The starting design is a 73-residue minibinder modelled against an antibiotic biosynthesis monooxygenase family protein from Streptosporangiaceae, possibly a single domain of it. All structures here are computed, as is every judgement of whether a change raises, lowers or preserves binding; nothing is measured.

Target sequence: MSAGEPGVRVLVYHRAPEGEEFEEAYRRAADLLAGTEGLLRHELLHSPGHHELYLLVMDWADRDAFTGWEQALRHAHHPSPLRRYQDRSRPGGHYEIHLLVSPDGNTT

Starting design: QELSEEESEELEEEIRILRMMMDMFNEMMEEFQRYARSGGGVSDDEYFRVMFELFEMFDDVQDLYLERKRRLQ

Backbone model:
């Protein structure tokens, strides 16, 4: 993580009535994400109380790494295998962006 | 279901227009990022808000584009 730019945690809400199909799509998306510059980690969360709901969590080194990857997909006209599952009707939107704040004061 | 020649020509024109719209949104994203990097006074909140709006517009157009491409085949 470069000095002066915080890491970025991206949460993407998905709704998938058929969980097995969605989890297979996630495996394909994970293959595409492997080795992506600036991607620190990703994980898929499933809500036990809401069987259709999934949350993709991605940690990016900085905002440009994240938006650059999103733009590359759109420039190539190759949507992510997960795009059609995004919960685009969710109140407040299906993306949440969080900037990392360090407890030891190295966020500058 | 087979398309008439007129229907195919109309569909091809729609596909062409939708492709141009996707290219336009990509250029708008790049232009906005250049502005933001040059110190245009854009907060992180505004940066993500604008970028996500452009992503959404592109994605909406792309969904229409892909649907039209499937009908042409």
């Amino acid at each position: 993580m470069s000095a002066g730019e915080p890491g970025v945690r991206v949460l993407v809400y998905h709704r998938a009535p058929e969980g097995e199909e969605f989890e297979e799509a996630y495996r394909r998306a994970a293959d595409l994400l492997a080795g992506t510059e600036g991607l620190l980690r990703h994980e898929l969360l499933h809500s036990p109380g809401h069987h259709e709901l999934y949350l993709l969590v991605m940690d990016w080194a900085d905002r440009d790494a994240f938006t650059g990857w999103e733009q590359a997909l759109r420039h190539a006209h190759h949507p992510s295998p997960l795009r059609r599952y995004q919960d685009r009707s969710r109140p407040g939107g299906h993306y949440e962006i969080h900037l990392l704040v360090s407890p030891d004061g190295n966020t500058t | 279901q087979e398309l008439s020649e007129e229907e195919s020509e109309e569909l091809e024109e729609e596909i062409r227009i939708l492709r141009m719209m996707m290219d336009m949104f990509n250029e708008m994203m790049e232009e906005f990022q250049r502005y933001a990097r040059s110190g245009g006074g854009v907060s992180d909140d505004e940066y993500f808000r604008v970028m996500f709006e452009l992503f959404e517009m592109f994605d909406d157009v792309q969904d229409l584009y892909l649907e039209r491409k499937r009908r042409l085949q």

The binder lays two helices against the target. On helix 1, R19 and M22 rest on target loop residue H77, while M29 and Q33 meet a target helix at Q71, with Q33 also reaching T67. On helix 2, Y47, F48, M51, F52, F55 and F58 cover that target helix between R63 and R74, and F48 and F52 extend onto the neighbouring strands. Binder D44 pairs with target R63, and binder D59, D60 and D63 meet target arginines R74, R83 and R88. Each variant is compared with the incumbent, the best design up to that point.

## Variant 1: Q33R

In the Q33R variant, the interaction with the target is predicted to strengthen. The helix 1 glutamine hydrogen-bonds to target T67 and Q71. Arginine keeps these bonds, packs against T67, and engages target D64 through a salt bridge and a bond to its backbone. Its added reach and positive charge probably account for the gain. Q33R is carried forward.

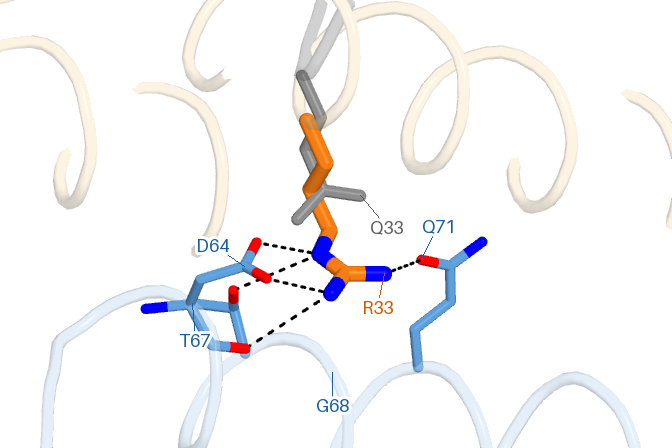
Q33R beside target D64, T67, G68 and Q71, with the old side chain gray, the new one orange and target residues blue. Each close-up shows one of several predicted models, with close polar atoms joined by dashes; some don't hold up in repeat predictions, and the text doesn't count them.

## Variant 2: F52L/F58H

For F52L/F58H, the predicted binding outlook is positive. On helix 2, F52 contacts target F66, Y95 and I97, whereas leucine retains only Y95, and binder F55 now reaches target F66. H58 lies against target R74 as the phenylalanine did. The smaller leucine may let the helix settle better, but neither change can be credited separately. Both join Q33R in the incumbent.

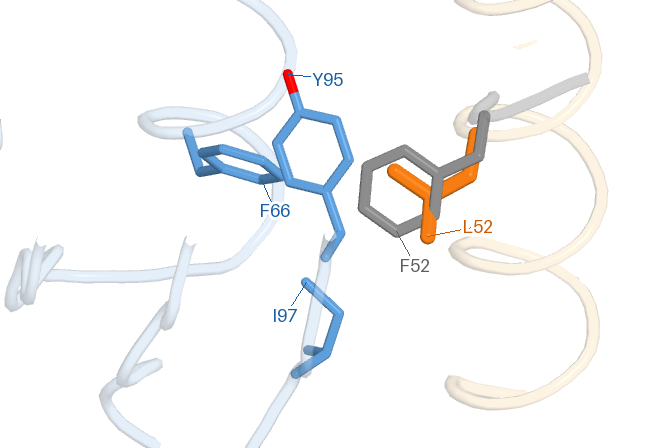
F52L with target F66, Y95 and I97.

## Variant 3: Y47K

Y47K is predicted to bind far more loosely than the incumbent. The tyrosine, early in helix 2, packs against target R63 and T67 and hydrogen-bonds to D64 and T67. Lysine makes no stable contact. It lacks the flat ring and brings a positive charge near target R63, both plausible causes of the loss.

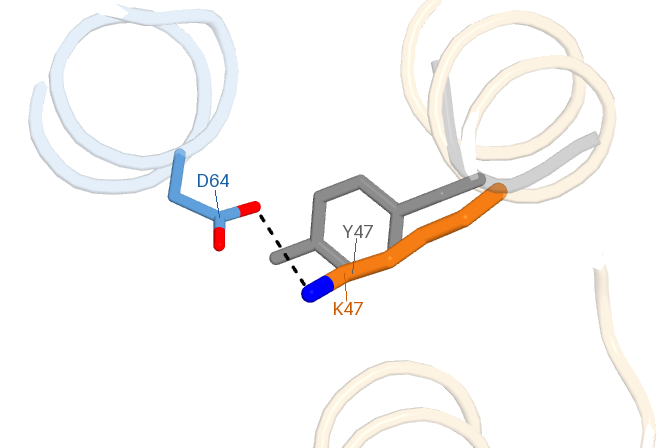
Y47K near target D64, with the old binder superposed on the new pose.

## Variant 4: L52V

The expected effect of L52V is a loss in affinity. Valine still touches target Y95, but binder N26 and E30 lose hydrogen bonds to target Q71, and binder V42 loses its backbone bond to target R63. A short, β-branched side chain may fill this site less well and suit the helix less than leucine. L52 stays.

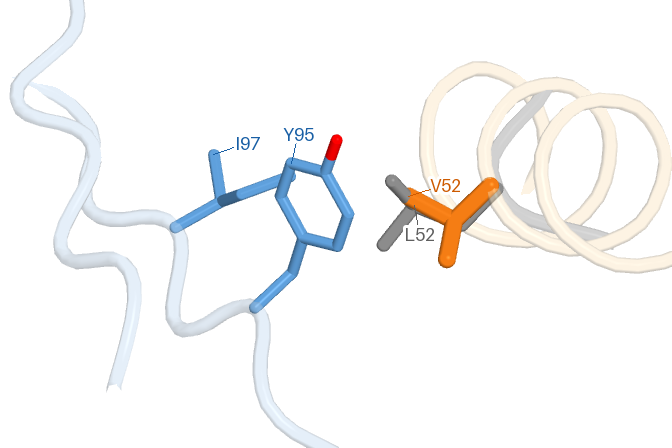
L52V with target Y95 and I97.

## Variant 5: L3V/M51L

In the L3V/M51L variant, the modelled interaction is essentially preserved. Binder position 3, in the N-terminal loop, has no lasting target contact in either form. On helix 2, leucine packs against target T67 as M51 does, suggesting that either nonpolar side chain serves. Neither change is retained.

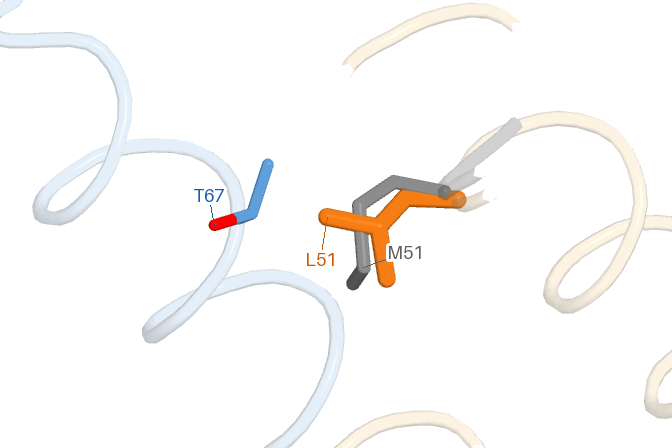
M51L with target T67.

## Variant 6: R33H/D63N

For R33H/D63N, the predicted outlook is strongly negative. Histidine merely rests against target D64, giving up the arginine's salt bridge and hydrogen bonds. Late in helix 2, binder D63 forms salt bridges with target R83 and R88, while asparagine keeps only a hydrogen bond to R83. Charge pairing is lost at separate sites, and both may contribute.

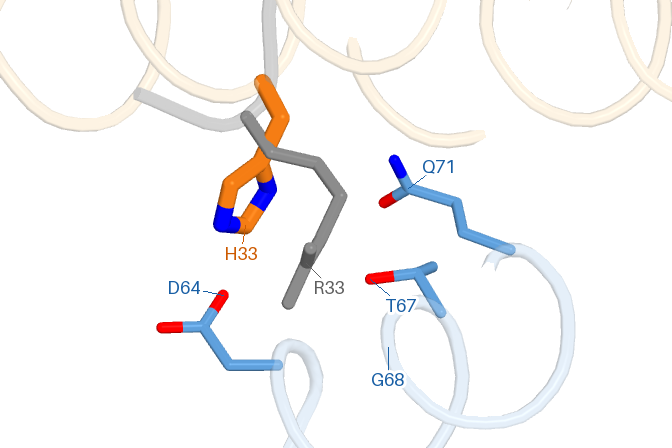
R33H with target D64, T67, G68 and Q71.

## Variant 7: E30S/E31D

E30S/E31D is probably indistinguishable from the incumbent in predicted binding. On helix 1, serine preserves the hydrogen bond from E30 to target Q71, and binder position 31 has no persistent contact before or after. The bond to this neutral amide apparently needs no charge. The incumbent is unchanged.

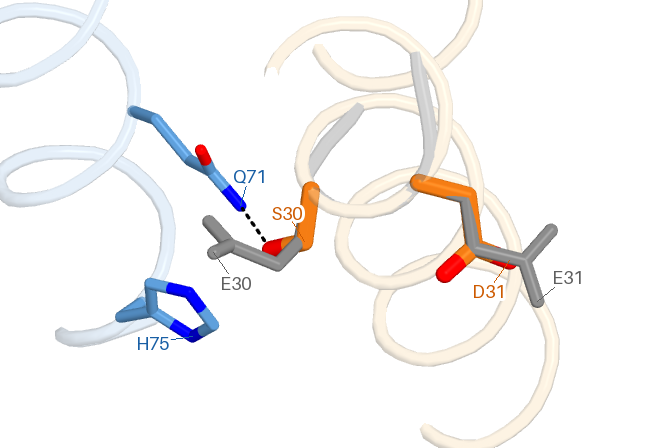
E30S and E31D with target Q71 and H75.

## Variant 8: N26Q/F55D

The expected effect of N26Q/F55D is a large loss in affinity. In the incumbent, N26 on helix 1 makes a backbone hydrogen bond with target Q71 and lies against R74 and H75. Binder F55 packs against target F66, T67, E70 and R74. The variant cannot be placed reliably, so its contacts are unknown. A carboxylate in a packed site beside target E70 is plausibly costly, although N26Q may share responsibility.

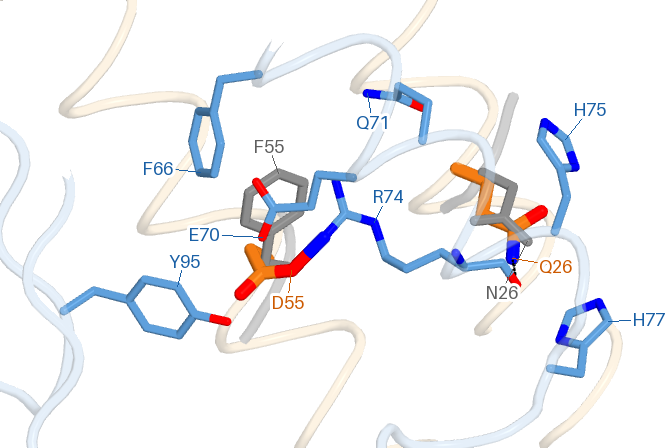
F55D and N26Q with target F66, E70, Q71, R74, H75, H77 and Y95.

## Variant 9: H58Q

In the H58Q variant, the interaction is predicted to weaken greatly. Glutamine keeps the packing against target R74 and adds a hydrogen bond to it, while binder M29, E30 and R37 lose contacts on helix 1. The local contacts do not explain so large a decline. One possibility is that the arginine favors a flat ring, which histidine and the original phenylalanine both provide.

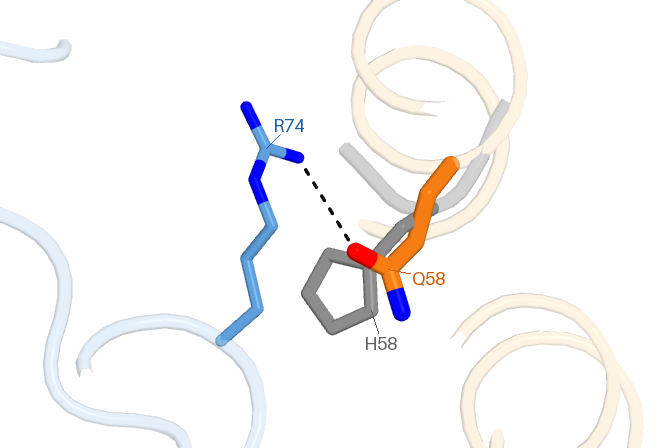
H58Q with target R74.

## Variant 10: D44G/E56S

For D44G/E56S, the predicted outlook is negative. At the start of helix 2, D44 forms a salt bridge with target R63 and touches L99; glycine does neither. Binder E56 pairs with target R88, which serine only grazes. Removing these acids from an arginine-rich surface probably explains the decline, though their shares are unresolved.

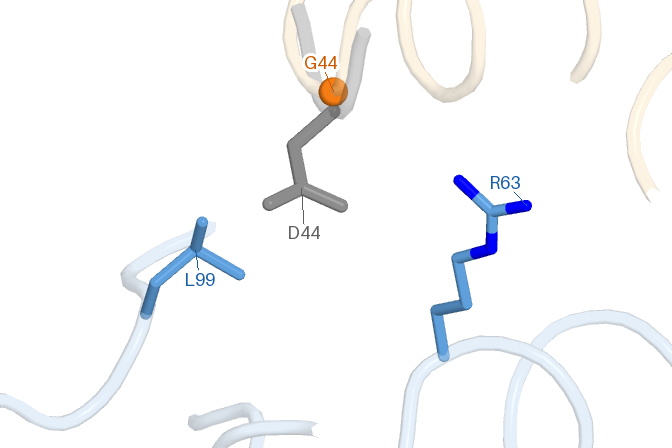
D44G with target R63 and L99.

## Variant 11: Y47K/F55Y

Y47K/F55Y is predicted to be much looser than the incumbent. Binder K47 again makes no stable contact. Y55 hydrogen-bonds to the backbone of target T67 and keeps E70 and R74, but no longer packs against F66 or T67. Since Y47K alone gives a large predicted loss, this shows only that F55Y does not rescue it.

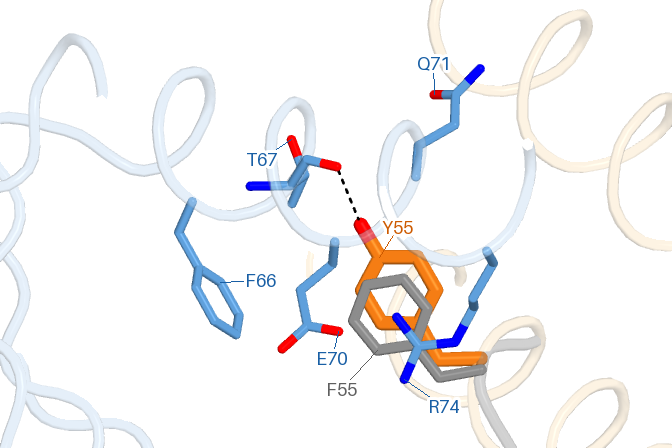
F55Y with target F66, T67, E70, Q71 and R74.

## Variant 12: R37Y/E56Q

The expected effect of R37Y/E56Q is a loss in affinity. Binder R37, late in helix 1, packs and forms a salt bridge with target D64, whereas tyrosine has no lasting contact. Binder Q56 gives up the salt bridge to target R88 and only brushes R88 and H94. Either lost charge pair could matter.

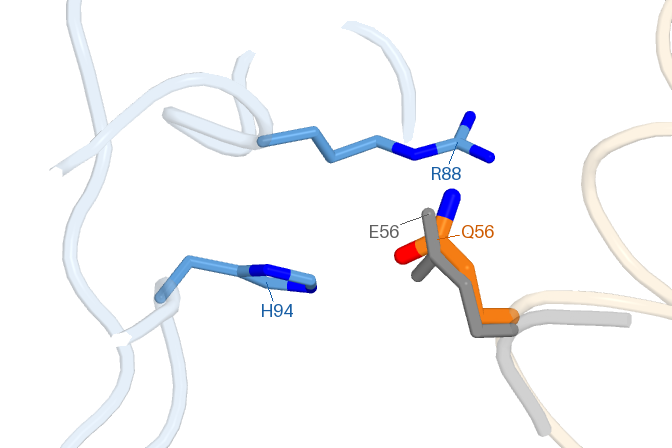
E56Q, from the R37Y/E56Q variant, with target R88 and H94.

## Variant 13: E56Q

In the E56Q variant, the modelled interaction is greatly weakened. The salt bridge to target R88 again gives way to marginal contact, and binder N26 and E30 lose their bonds to target Q71. Glutamine is nearly the size of glutamate, which points to charge as the important property. The contacts do not explain why this change fares worse alone than with R37Y.

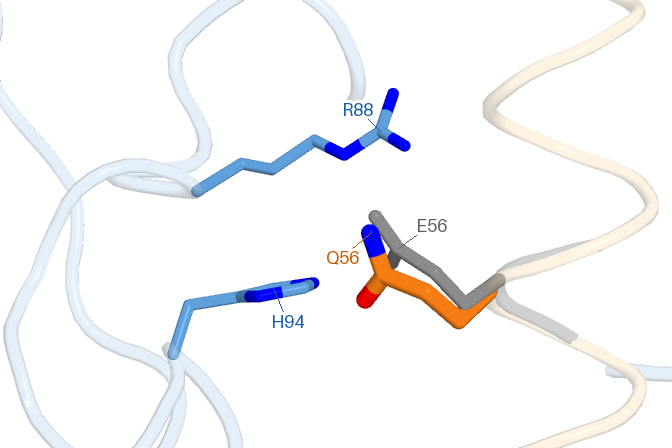
E56Q with target R88 and H94.

## Variant 14: A36F

For A36F, the predicted outlook is negative. The helix 1 alanine scarcely reaches target R63, and phenylalanine packs against it. However, binder V42 loses its backbone bond to that arginine, binder F48 leaves target V8, and binder N26 loses its bond to target Q71. The added bulk may disturb the surrounding fit by more than the new contact repays.

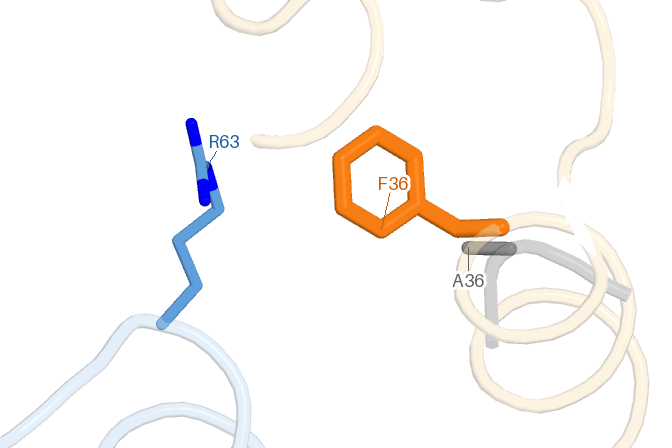
A36F with target R63.

## Variant 15: R19E/Q62H

R19E/Q62H is predicted to bind much more weakly than the incumbent. Before the changes, R19 on helix 1 lies against target H77, and Q62 on helix 2 hydrogen-bonds to target R83. The variant has no dependable modelled pose. The charge reversal, the replacement of the amide by a ring, or both could be responsible.

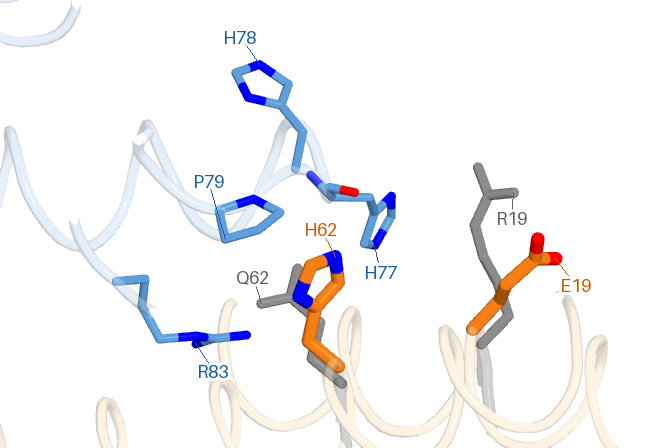
Q62H and R19E with target H77, H78, P79 and R83, the variant superposed on the earlier design's pose.

## Variant 16: S43E/F55M

S43E/F55M is expected to make no real difference to affinity. Binder position 43, in the loop between the helices, only skims target R63 in either form. M55 keeps the phenylalanine's packing against target E70 and R74, and exchanges F66 and T67 for Y95. A long, flexible nonpolar side chain can apparently stand in for the ring. The variant is not adopted.

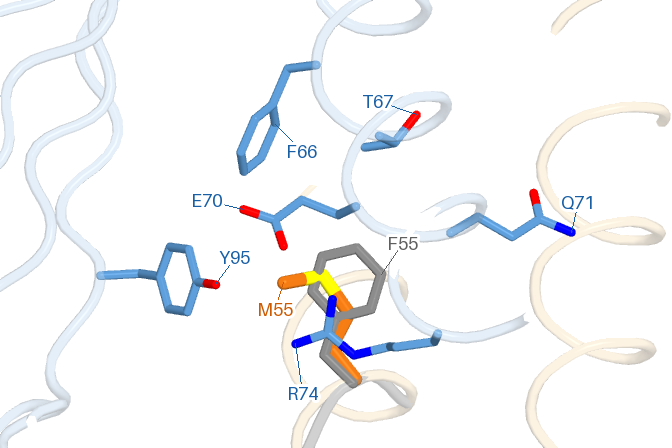
F55M with target F66, T67, E70, Q71, R74 and Y95.

## Variant 17: D23S/F55L

In the D23S/F55L variant, the interaction is predicted to weaken sharply. On helix 1, serine loses the hydrogen bond from D23 to target H77. Binder L55 retains target E70 and R74 but loses F66 and T67, without the Y95 contact that methionine makes. Leucine may lack the necessary reach, but its effect cannot be separated from that of D23S.

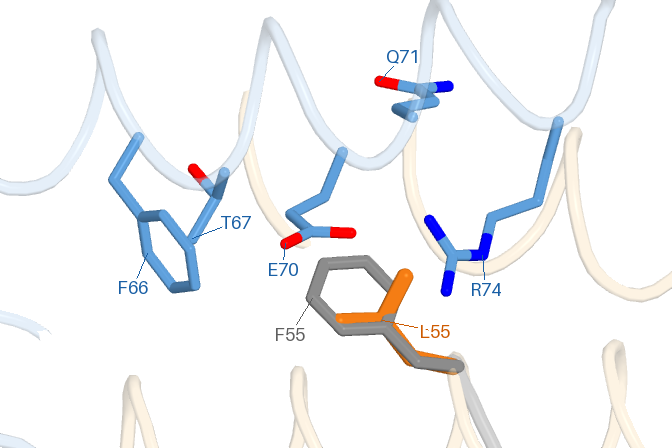
F55L with target F66, T67, E70, Q71 and R74.

## Variant 18: D63S

For D63S, the predicted outlook is strongly negative. Binder D63 bridges target R83 and R88, whereas serine makes only faint contact with R88. New packing by binder F48 and L52 does not compensate. This isolated change supports a need for the carboxylate, in agreement with the earlier variant containing D63N.

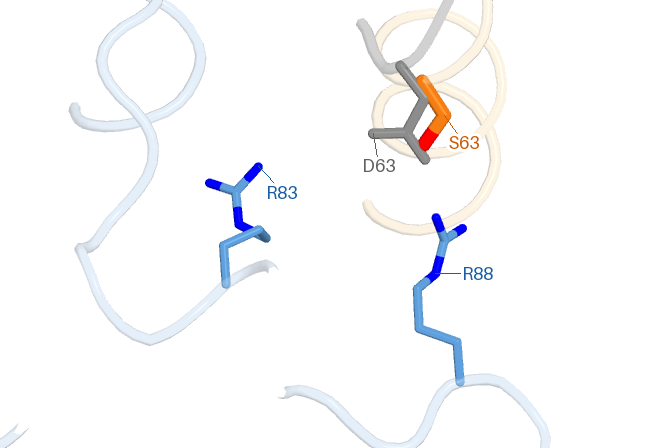
Binder D63S with target R83 and R88.

## Variant 19: D59E/L66T

D59E/L66T is predicted to be far looser than the incumbent. On helix 2, glutamate keeps the salt bridges from D59 to target R74 and R83 and adds one to R88. Threonine loses the packing of binder L66 against target P79. That lost nonpolar contact may outweigh the added charge pair, or the longer acid may fit less well; the variant does not distinguish these explanations.

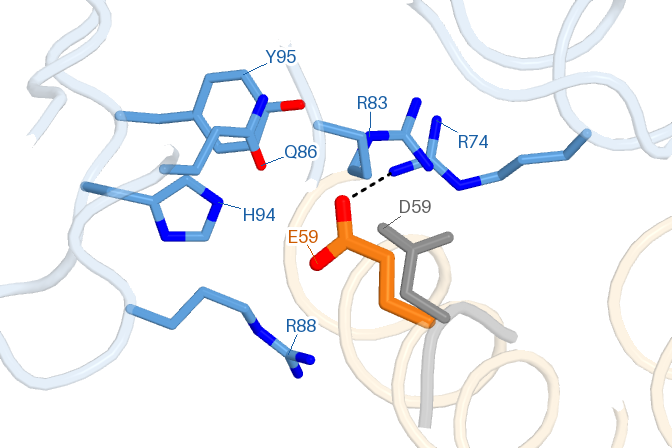
D59E with target R74, R83, Q86, R88, H94 and Y95.

## The best design and what the target favors

The best design overall is Q33R/F52L/F58H. It is predicted to bind far better than the starting design, and its interface is modelled with confidence.

Final design: QELSEEESEELEEEIRILRMMMDMFNEMMEEFRRYARSGGGVSDDEYFRVMLELFEMHDDVQDLYLERKRRLQ

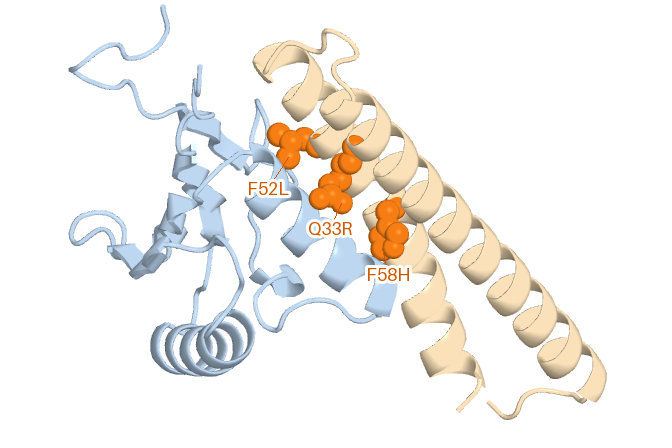
The final complex, with the target pale blue, the binder pale orange and side chains that differ from the start shown as orange spheres.

The predictions favor a packed centre flanked by complementary charges. Target R83 and R88 call for acids on binder helix 2, most clearly E56 and D63, where neutral replacements alone are costly. Binder D59 and D60 join this cluster, and D44 pairs with target R63, though none is tested separately. Target D64 favors the long, positive R33 on helix 1, with binder R37 alongside.

In the centre, the predictions favor binder Y47 against target R63 and T67, leucine over valine at position 52, and histidine over glutamine at 58. Binder position 55 suits phenylalanine and appears to accept methionine. Binder F48 reaches the target strands but is never varied, and positions 30 and 51 tolerate serine and leucine, respectively. The binder's contacts with target H77 and P79 are prudently kept, although the evidence comes only from paired changes.

The changes to avoid, on these predictions, are neutralizing the acids that face target arginines, placing lysine at binder position 47, adding a bulky ring at 36 and, less certainly, putting an acid at 55. An added contact alone is a poor guide, since H58Q, A36F and D59E/L66T each gain one and still lose predicted affinity.